# Editing a minibinder against B9 domain-containing protein 1

The target was B9 domain-containing protein 1.

Target sequence: MATSNPSVFLLTVNGQIEGANFPEYDNLYCKYCFVYGHDWAPTSGLEEGITQITCKGSQSSHRLIWNFPLETTFKSTNPSGWPQLVVSVYGPDVFGNDVVRGYGATHIPFNPGQSVHPP

Starting binder sequence: NLIIVLEEAYNPRFLKSPPITVRLPIPIEVIIEPENEEDAERLAERIEAEMRRAQEENEELQRRLQ

Folding the sequences together gives this model.
């Protein structure tokens, strides 16, 4: 019988993919996923997804807006391998095929003023 | 707010400024389910250390893209 089970903690991510600036492209959508270490597991929400296609408000605008909600909770016993949000942006080329137009990743940040609390 | 700076590795054209900004403006929460109080305190310290390291990596990436 194991008597030293490790403590578990939950990381709750509530947010949205707001938008991006793409001077040369329109009609884009995002695919996203979370990447995390092997001691992490999602407990609720989606760990990957795809946004709607969006377009610019005018021909002089560089701004694309999705306002796509992200609501995901992870559990872990080990903070190593902290989750990253990976986003890839897709849109049509001249032949109408979807191709990658951008890619990025960032670790899920700790905001100033937040604290870690036991339940 | 979270800003993801996308790299131009998938852009066929070289750009001098960051080509893409994706914003995630909502804060996160961390909640521990402890086995015991002493273990929870050690875990909380490790979590805060890892979050600082992750924030430093995010900031370093943004500096490299300038």
């Amino acid at each position: 019988m194991a008597t030293s089970n490790p403590s578990v903690f939950l990381l709750t991510v509530n947010g949205q993919i707001e938008g991006a600036n793409f001077p040369e492209y329109d009609n884009l959508y995002c695919k996203y996923c979370f990447v995390y270490g092997h001691d992490w597991a999602p407990t609720s929400g989606l760990e990957e997804g795809i946004t709607q296609i969006t377009c610019k408000g005018s021909q002089s605008s560089h701004r694309l807006i999705w306002n796509f909600p992200l609501e995901t909770t992870f559990k872990s016993t080990n903070p190593s391998g902290w989750p990253q949000l990976v986003v890839s942006v897709y849109g049509p080329d001249v032949f109408g095929n979807d191709v990658v137009r951008g890619y990025g990743a960032t670790h899920i940040p700790f905001n100033p003023g937040q604290s870690v609390h036991p339940p | 707010n979270l800003i993801i700076v996308l790299e131009e590795a998938y852009n066929p054209r070289f750009l001098k400024s960051p080509p893409i900004t994706v914003r995630l403006p909502i804060p996160i929460e961390v909640i521990i389910e402890p086995e015991n109080e002493e273990d929870a305190e050690r875990l909380a310290e490790r979590i805060e250390a890892e979050m600082r390291r992750a924030q430093e990596e995010n900031e370093e990436l943004q500096r490299r893209l300038q």

All structures and outcomes here were computed, and none was checked by experiment.

## S17N/L61R/Q62L

The first design changed loop residue S17 and helix residues L61 and Q62 in a binder that had no reliable pose, and so no contacts to assign. The predicted effect was positive, and this design became the template, the base for further edits. R61 hydrogen-bonded to the target's Q84 and the backbone of A105, while N17 and L62 found no steady partners. Arginine's long reach and hydrogen-bond donors may have anchored the helix, though the edits were not tested separately.

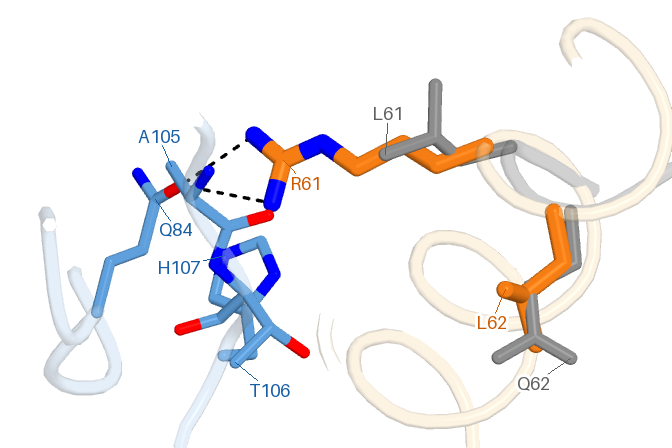
L61R and Q62L near target Q84, A105 and H107, with old side chains in gray, new ones in orange and target residues in blue. Dashes in these pictures mark polar contacts in a single prediction; the text counts only contacts that most of the models share.

## L2T/E35M

L2, on the binder's first strand, lay against target T106 and P109. Loop residue E35 touched target N5 and bonded through its backbone to S7. Replacing both brought a large predicted loss, with no dependable pose left. Threonine may have offered P109 too little hydrophobic surface, but either edit could have been responsible.

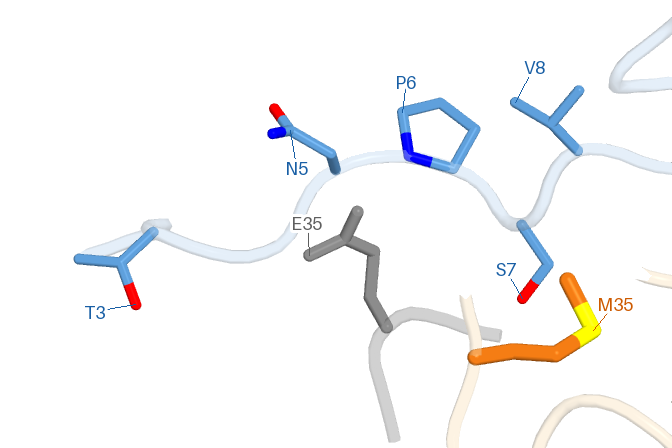
E35M beside target N5, P6 and S7.

## I47A

The binder's helix rested I47 against target F9, P79 and W82. Alanine there was predicted to impair binding severely, and the complex could no longer be placed with confidence. A lone methyl group probably could not fill the space among these three rings.

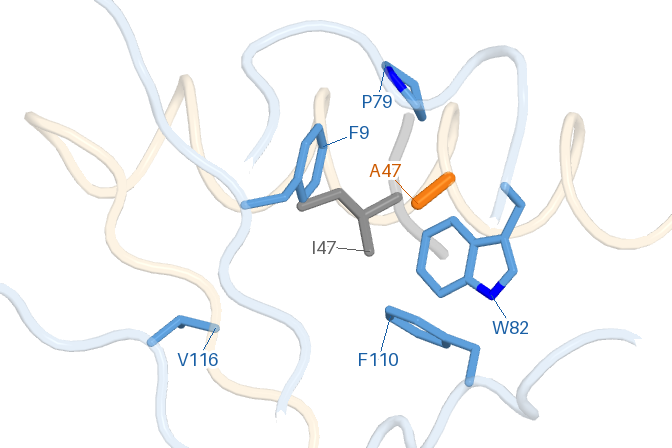
I47A near target F9, P79 and W82.

## P19G/P25I/E29T/A54V

Binder loop residue P19 grazed target N21. On the second strand, P25 lay over target Q16 and E18, and E29 paired its backbone with target T12. In the helix, A54 met target W82 and H107. With all four replaced, the design was a better predicted binder and took over as the template.

I25 kept proline's contacts and added a backbone hydrogen bond with target Q16, plausibly because isoleucine has the amide hydrogen that proline lacks. T29 and V54 retained their predecessors' partners, and G19 stayed peripheral. Elsewhere, binder A9 gained a backbone bond with target R101. No single edit could be credited.

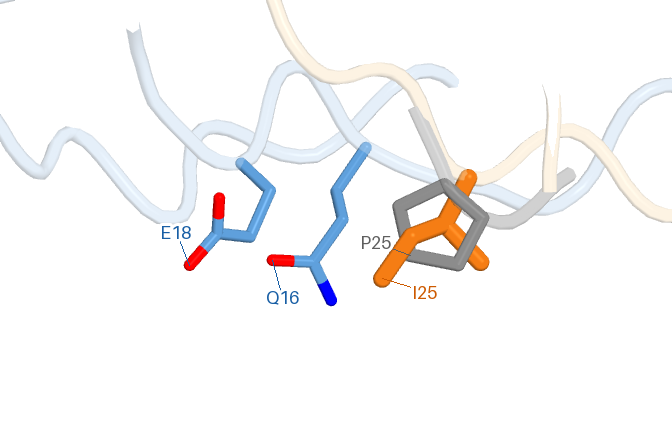
P25I beside target Q16 and E18.

## L24N/V54R

Binder L24 reached from the second strand to target I17 and L85, while V54 sat against target W82 and H107. The double edit was expected to be a much weaker binder and gave no trustworthy pose. Both changes put polar groups at hydrophobic or aromatic contacts, where shedding water would likely be costly.

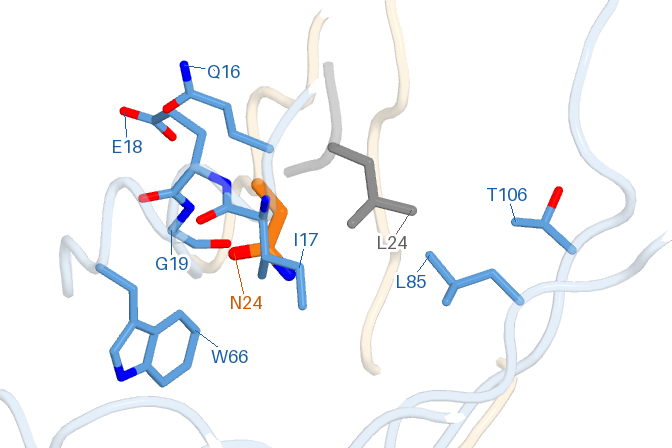
L24N near target I17 and L85, with the variant laid onto the earlier design's pose.

## I25Q/I28P/E35K/V54A

In the template, I25 covered target Q16 and E18, and I28, further along the strand, touched target L11, V13 and Q114. E35 met target N5 and S7, and V54 met W82 and H107. The combined predicted effect was strongly negative.

Q25 paired with target N14 instead of Q16, P28 moved to target I108 and P109, and binder T21 lost its backbone bond with target N21. K35 kept its partners, while A54 lost target W82. The strand seemed to have slipped out of register, meaning that its residues lined up with different partners.

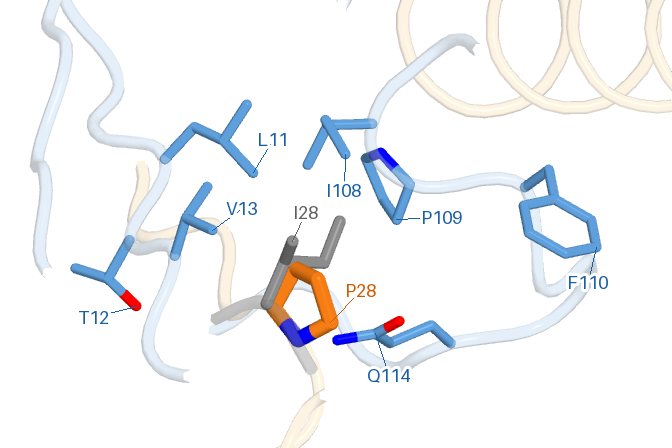
I28P among target L11, V13, I108 and P109.

## G19H/P34L/I47M

Two edits fell in binder loops, where G19 brushed target N21 and P23, and P34 touched target P119. The third replaced I47 at the target's F9, P79 and W82 patch. The result was a far poorer predicted binder without a settled pose. Flexible, unbranched methionine may have fitted the patch badly, but the loop edits clouded that reading.

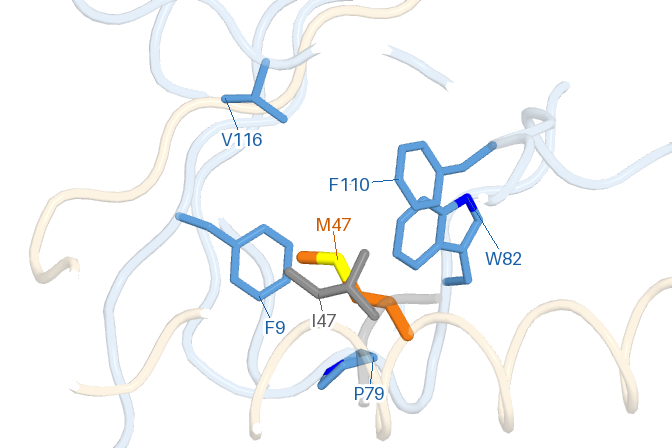
I47M near target F9, P79 and W82.

## I25A

This design shortened only binder I25, which lay across target Q16 and E18 and paired with the Q16 backbone. A large predicted loss followed. A25 merely skimmed target N14, G15 and Q16, and its backbone bond was gone, as was the one between binder A9 and target R101. Alanine can form such bonds, so the larger side chain had probably helped hold the strand in place.

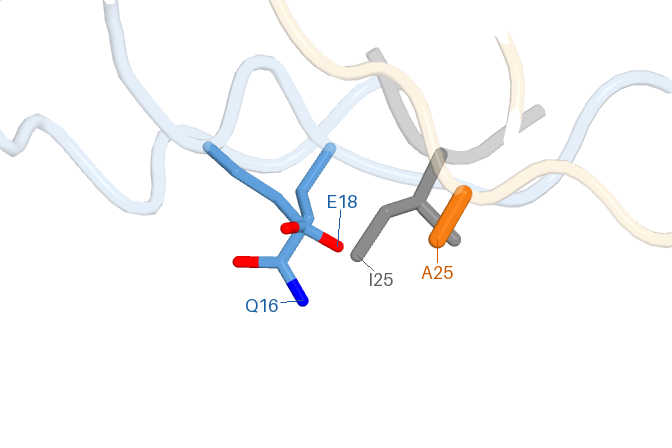
I25A beside target Q16 and E18.

## R23I/I47M

R23, on the binder's second strand, paired with the backbone of target E18 and G19, formed a salt bridge with E18, and hydrogen-bonded to A20, N21 and L64. I47 occupied the target patch around W82. Together, the edits were predicted to impair binding greatly, and no convincing pose emerged. Isoleucine could not supply arginine's side-chain bonds, but I47M, common to this loss and an earlier one, was also a suspect.

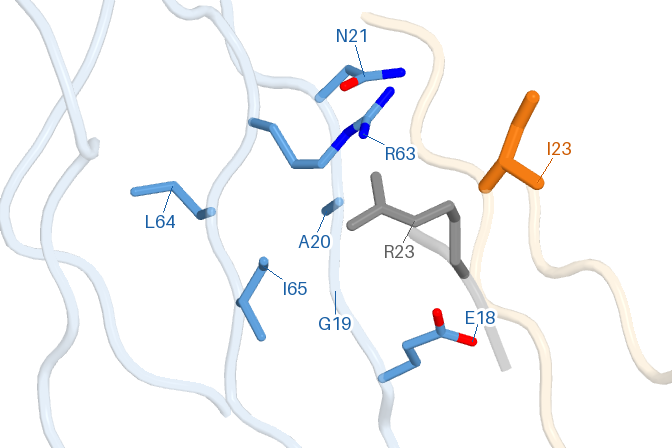
R23I near target E18, G19, N21 and R63.

## R46W

From the binder's helix, R46 hydrogen-bonded to target N78 and leaned on P79. Tryptophan made this a poorer predicted binder. W46 touched both residues but made no hydrogen bond, and the pose shifted, costing binder A9 its bond with target R101. A flexible polar side chain apparently suited this loop better than a bulky ring.

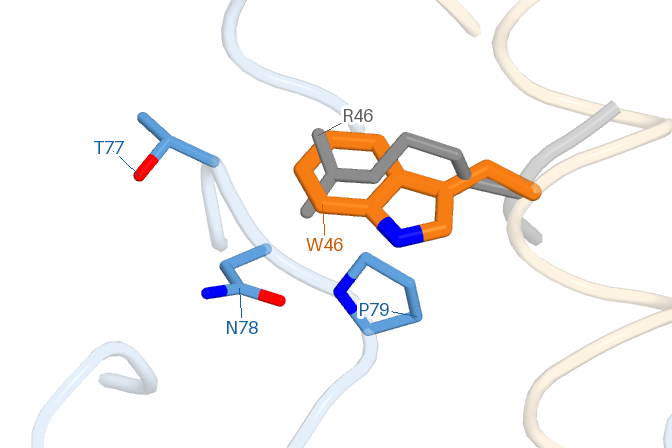
R46W beside target T77, N78 and P79.

## I4V/I25E/I26F/Q55M

On the binder's strands, I4 touched target V87 and G104 through T106, I25 covered Q16 and E18, and I26 met I108 and P109. Helix residue Q55 only grazed target F110. Changing all four gave a design expected to bind far more weakly.

V4 lost target V87, F26 traded I108 for N111, and M55 reached P109. E25 paired with target N14, repeating the slip seen with glutamine. Repulsion from target E18 may have contributed, although the cause could not be isolated.

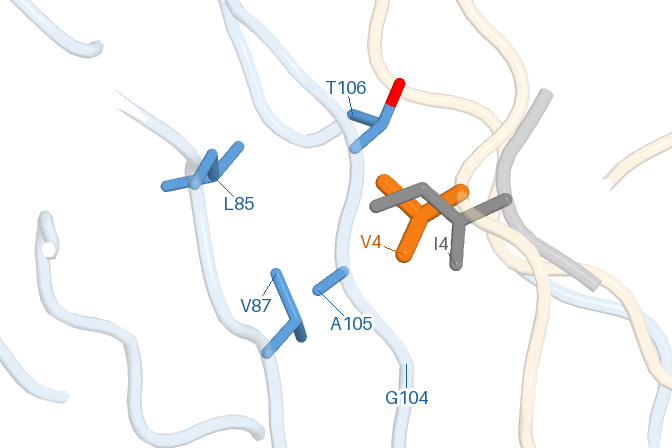
I4V near target V87, G104, A105 and T106.

## I28T

Binder I28 had been resting against target L11, V13 and Q114. Threonine alone yielded a predicted gain, and the template was updated to include it. T28 still touched target L11 and V13 and added a hydrogen bond to the backbone of P109. Threonine branches like isoleucine but carries a hydroxyl, which likely suited a site offering both hydrophobic surface and an available backbone group.

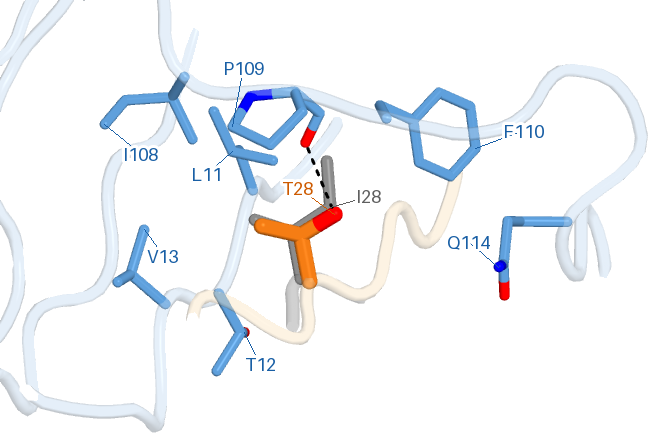
I28T among target L11, V13, P109 and Q114.

## I47V

This edit trimmed one carbon from binder I47, at target F9, P79 and W82. Predicted binding was essentially unchanged, so the template kept isoleucine. V47 reached all three partners. Given the alanine result, the patch seemed to need a certain hydrophobic bulk, which either branched residue could provide.

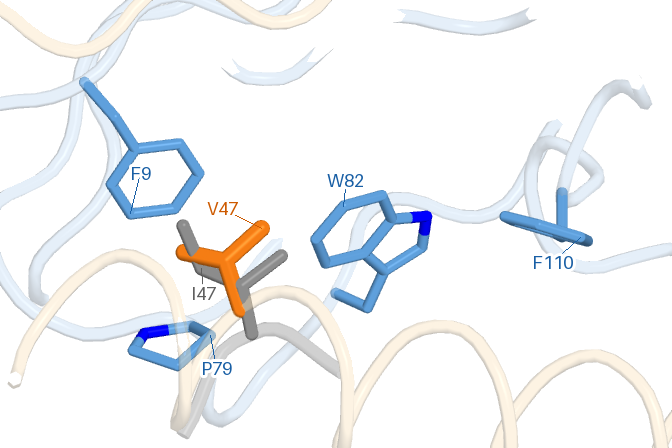
I47V near target F9, P79 and W82.

## G19H

Binder G19, in only glancing contact with target N21 and P23, was now replaced on its own. The predicted effect was neutral, and the edit was not kept. H19 hardly met the target, brushing just N21. This pointed to P34L or I47M in the earlier triple edit, though the template had changed since then.

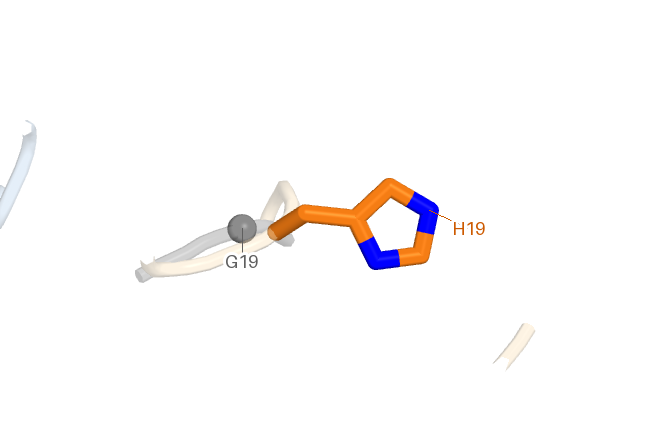
G19H, with no target residue close enough to be drawn.

## T21S/R23S

Binder T21 paired its backbone with target N21, and R23 held its network of bonds around target E18 and G19. Two serines left predicted binding about level, and the template stayed as it was. Both preserved the backbone pairing. S23 gave up the salt bridge but hydrogen-bonded to target E18 and R63, and no longer put a positive charge near R63. These changes may have balanced, suggesting that arginine itself was dispensable.

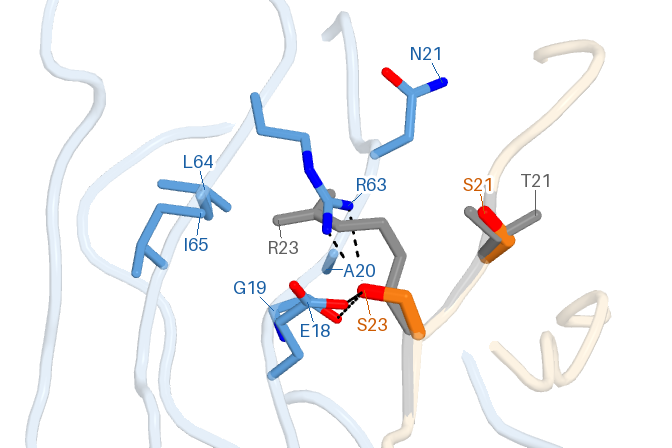
T21S and R23S near target E18, G19, N21 and R63.

## I26D

On the binder's second strand, I26 nestled against target I108 and P109. Aspartate was predicted to impair binding sharply. D26 left those partners and bonded to target N14, previously the partner of binder P27, while binder A9 lost target V100 and R101. The charge probably could not sit on that hydrophobic surface, pushing the strand out of register.

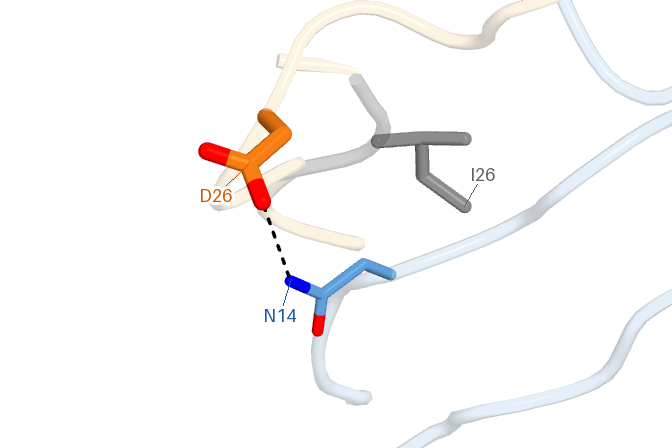
I26D near target N14, with the old binder laid onto the new pose.

## I20V/P27A

Both edits lay on the binder's second strand, where I20 touched target F22, and P27 paired with target N14 and lay against N14 and G15. The design was expected to be a stronger binder and became the template. V20 kept its contact, A27 kept the backbone bond without the packing, and binder T29 gained another hydrogen bond to target T12. Removing proline may have eased strand pairing, but the contacts did not clearly explain the gain.

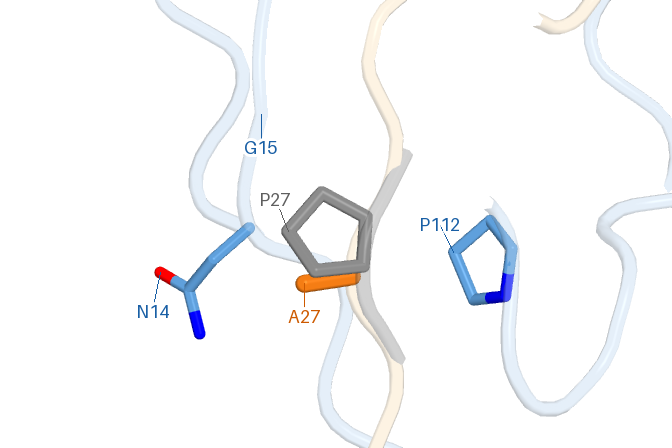
P27A near target N14, G15 and P112.

## S17N/P19G/I20V/P25I/P27A/I28T/E29T/A54V/L61R/Q62L

That last template was the best design overall, a far better predicted binder than the start, with a confidently modelled interface.

Final binder sequence: NLIIVLEEAYNPRFLKNPGVTVRLIIATTVIIEPENEEDAERLAERIEAEMRRVQEENEERLRRLQ

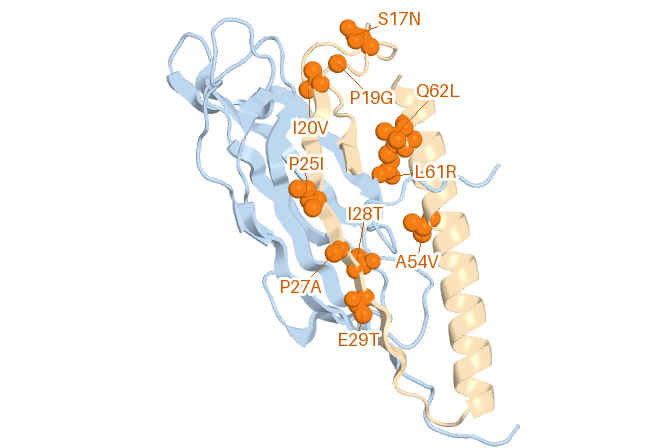
The final complex, with the target in pale blue, the binder in pale orange and side chains that differ from the start as orange spheres.

## What the target wants from a binder

The predictions favored a binder strand paired in register along the target's V8 to N21 stretch, through binder positions 21, 23, 25, 27, 29, 31 and 33. Along it, they favored isoleucine at 25 over target Q16 and E18, a hydrophobic residue at 26 beside P109, and threonine at 28 to combine packing with a hydrogen bond. Leucine at 24, facing target I17 and L85, was supported less directly. Binder position 23 accepted arginine or serine, and 19 accepted glycine or histidine.

On the binder's helix, the predictions favored isoleucine or valine at 47 against target F9, P79 and W82, and arginine over tryptophan at 46. V54 beside target W82 and H107, and R61 bonded to target Q84, arrived only in groups of edits. Binder L2, I4 and L6 added hydrophobic contacts with the target's G102 to P109 stretch, next to backbone bonds from binder E7 and A9.

The clearest things to avoid were alanine at binder position 25 or 47 and aspartate at 26, each enough for a large predicted loss. Polar residues at 24 or 25, arginine at 54, proline at 28 and methionine at 47 were also suspect, though seen only alongside other edits.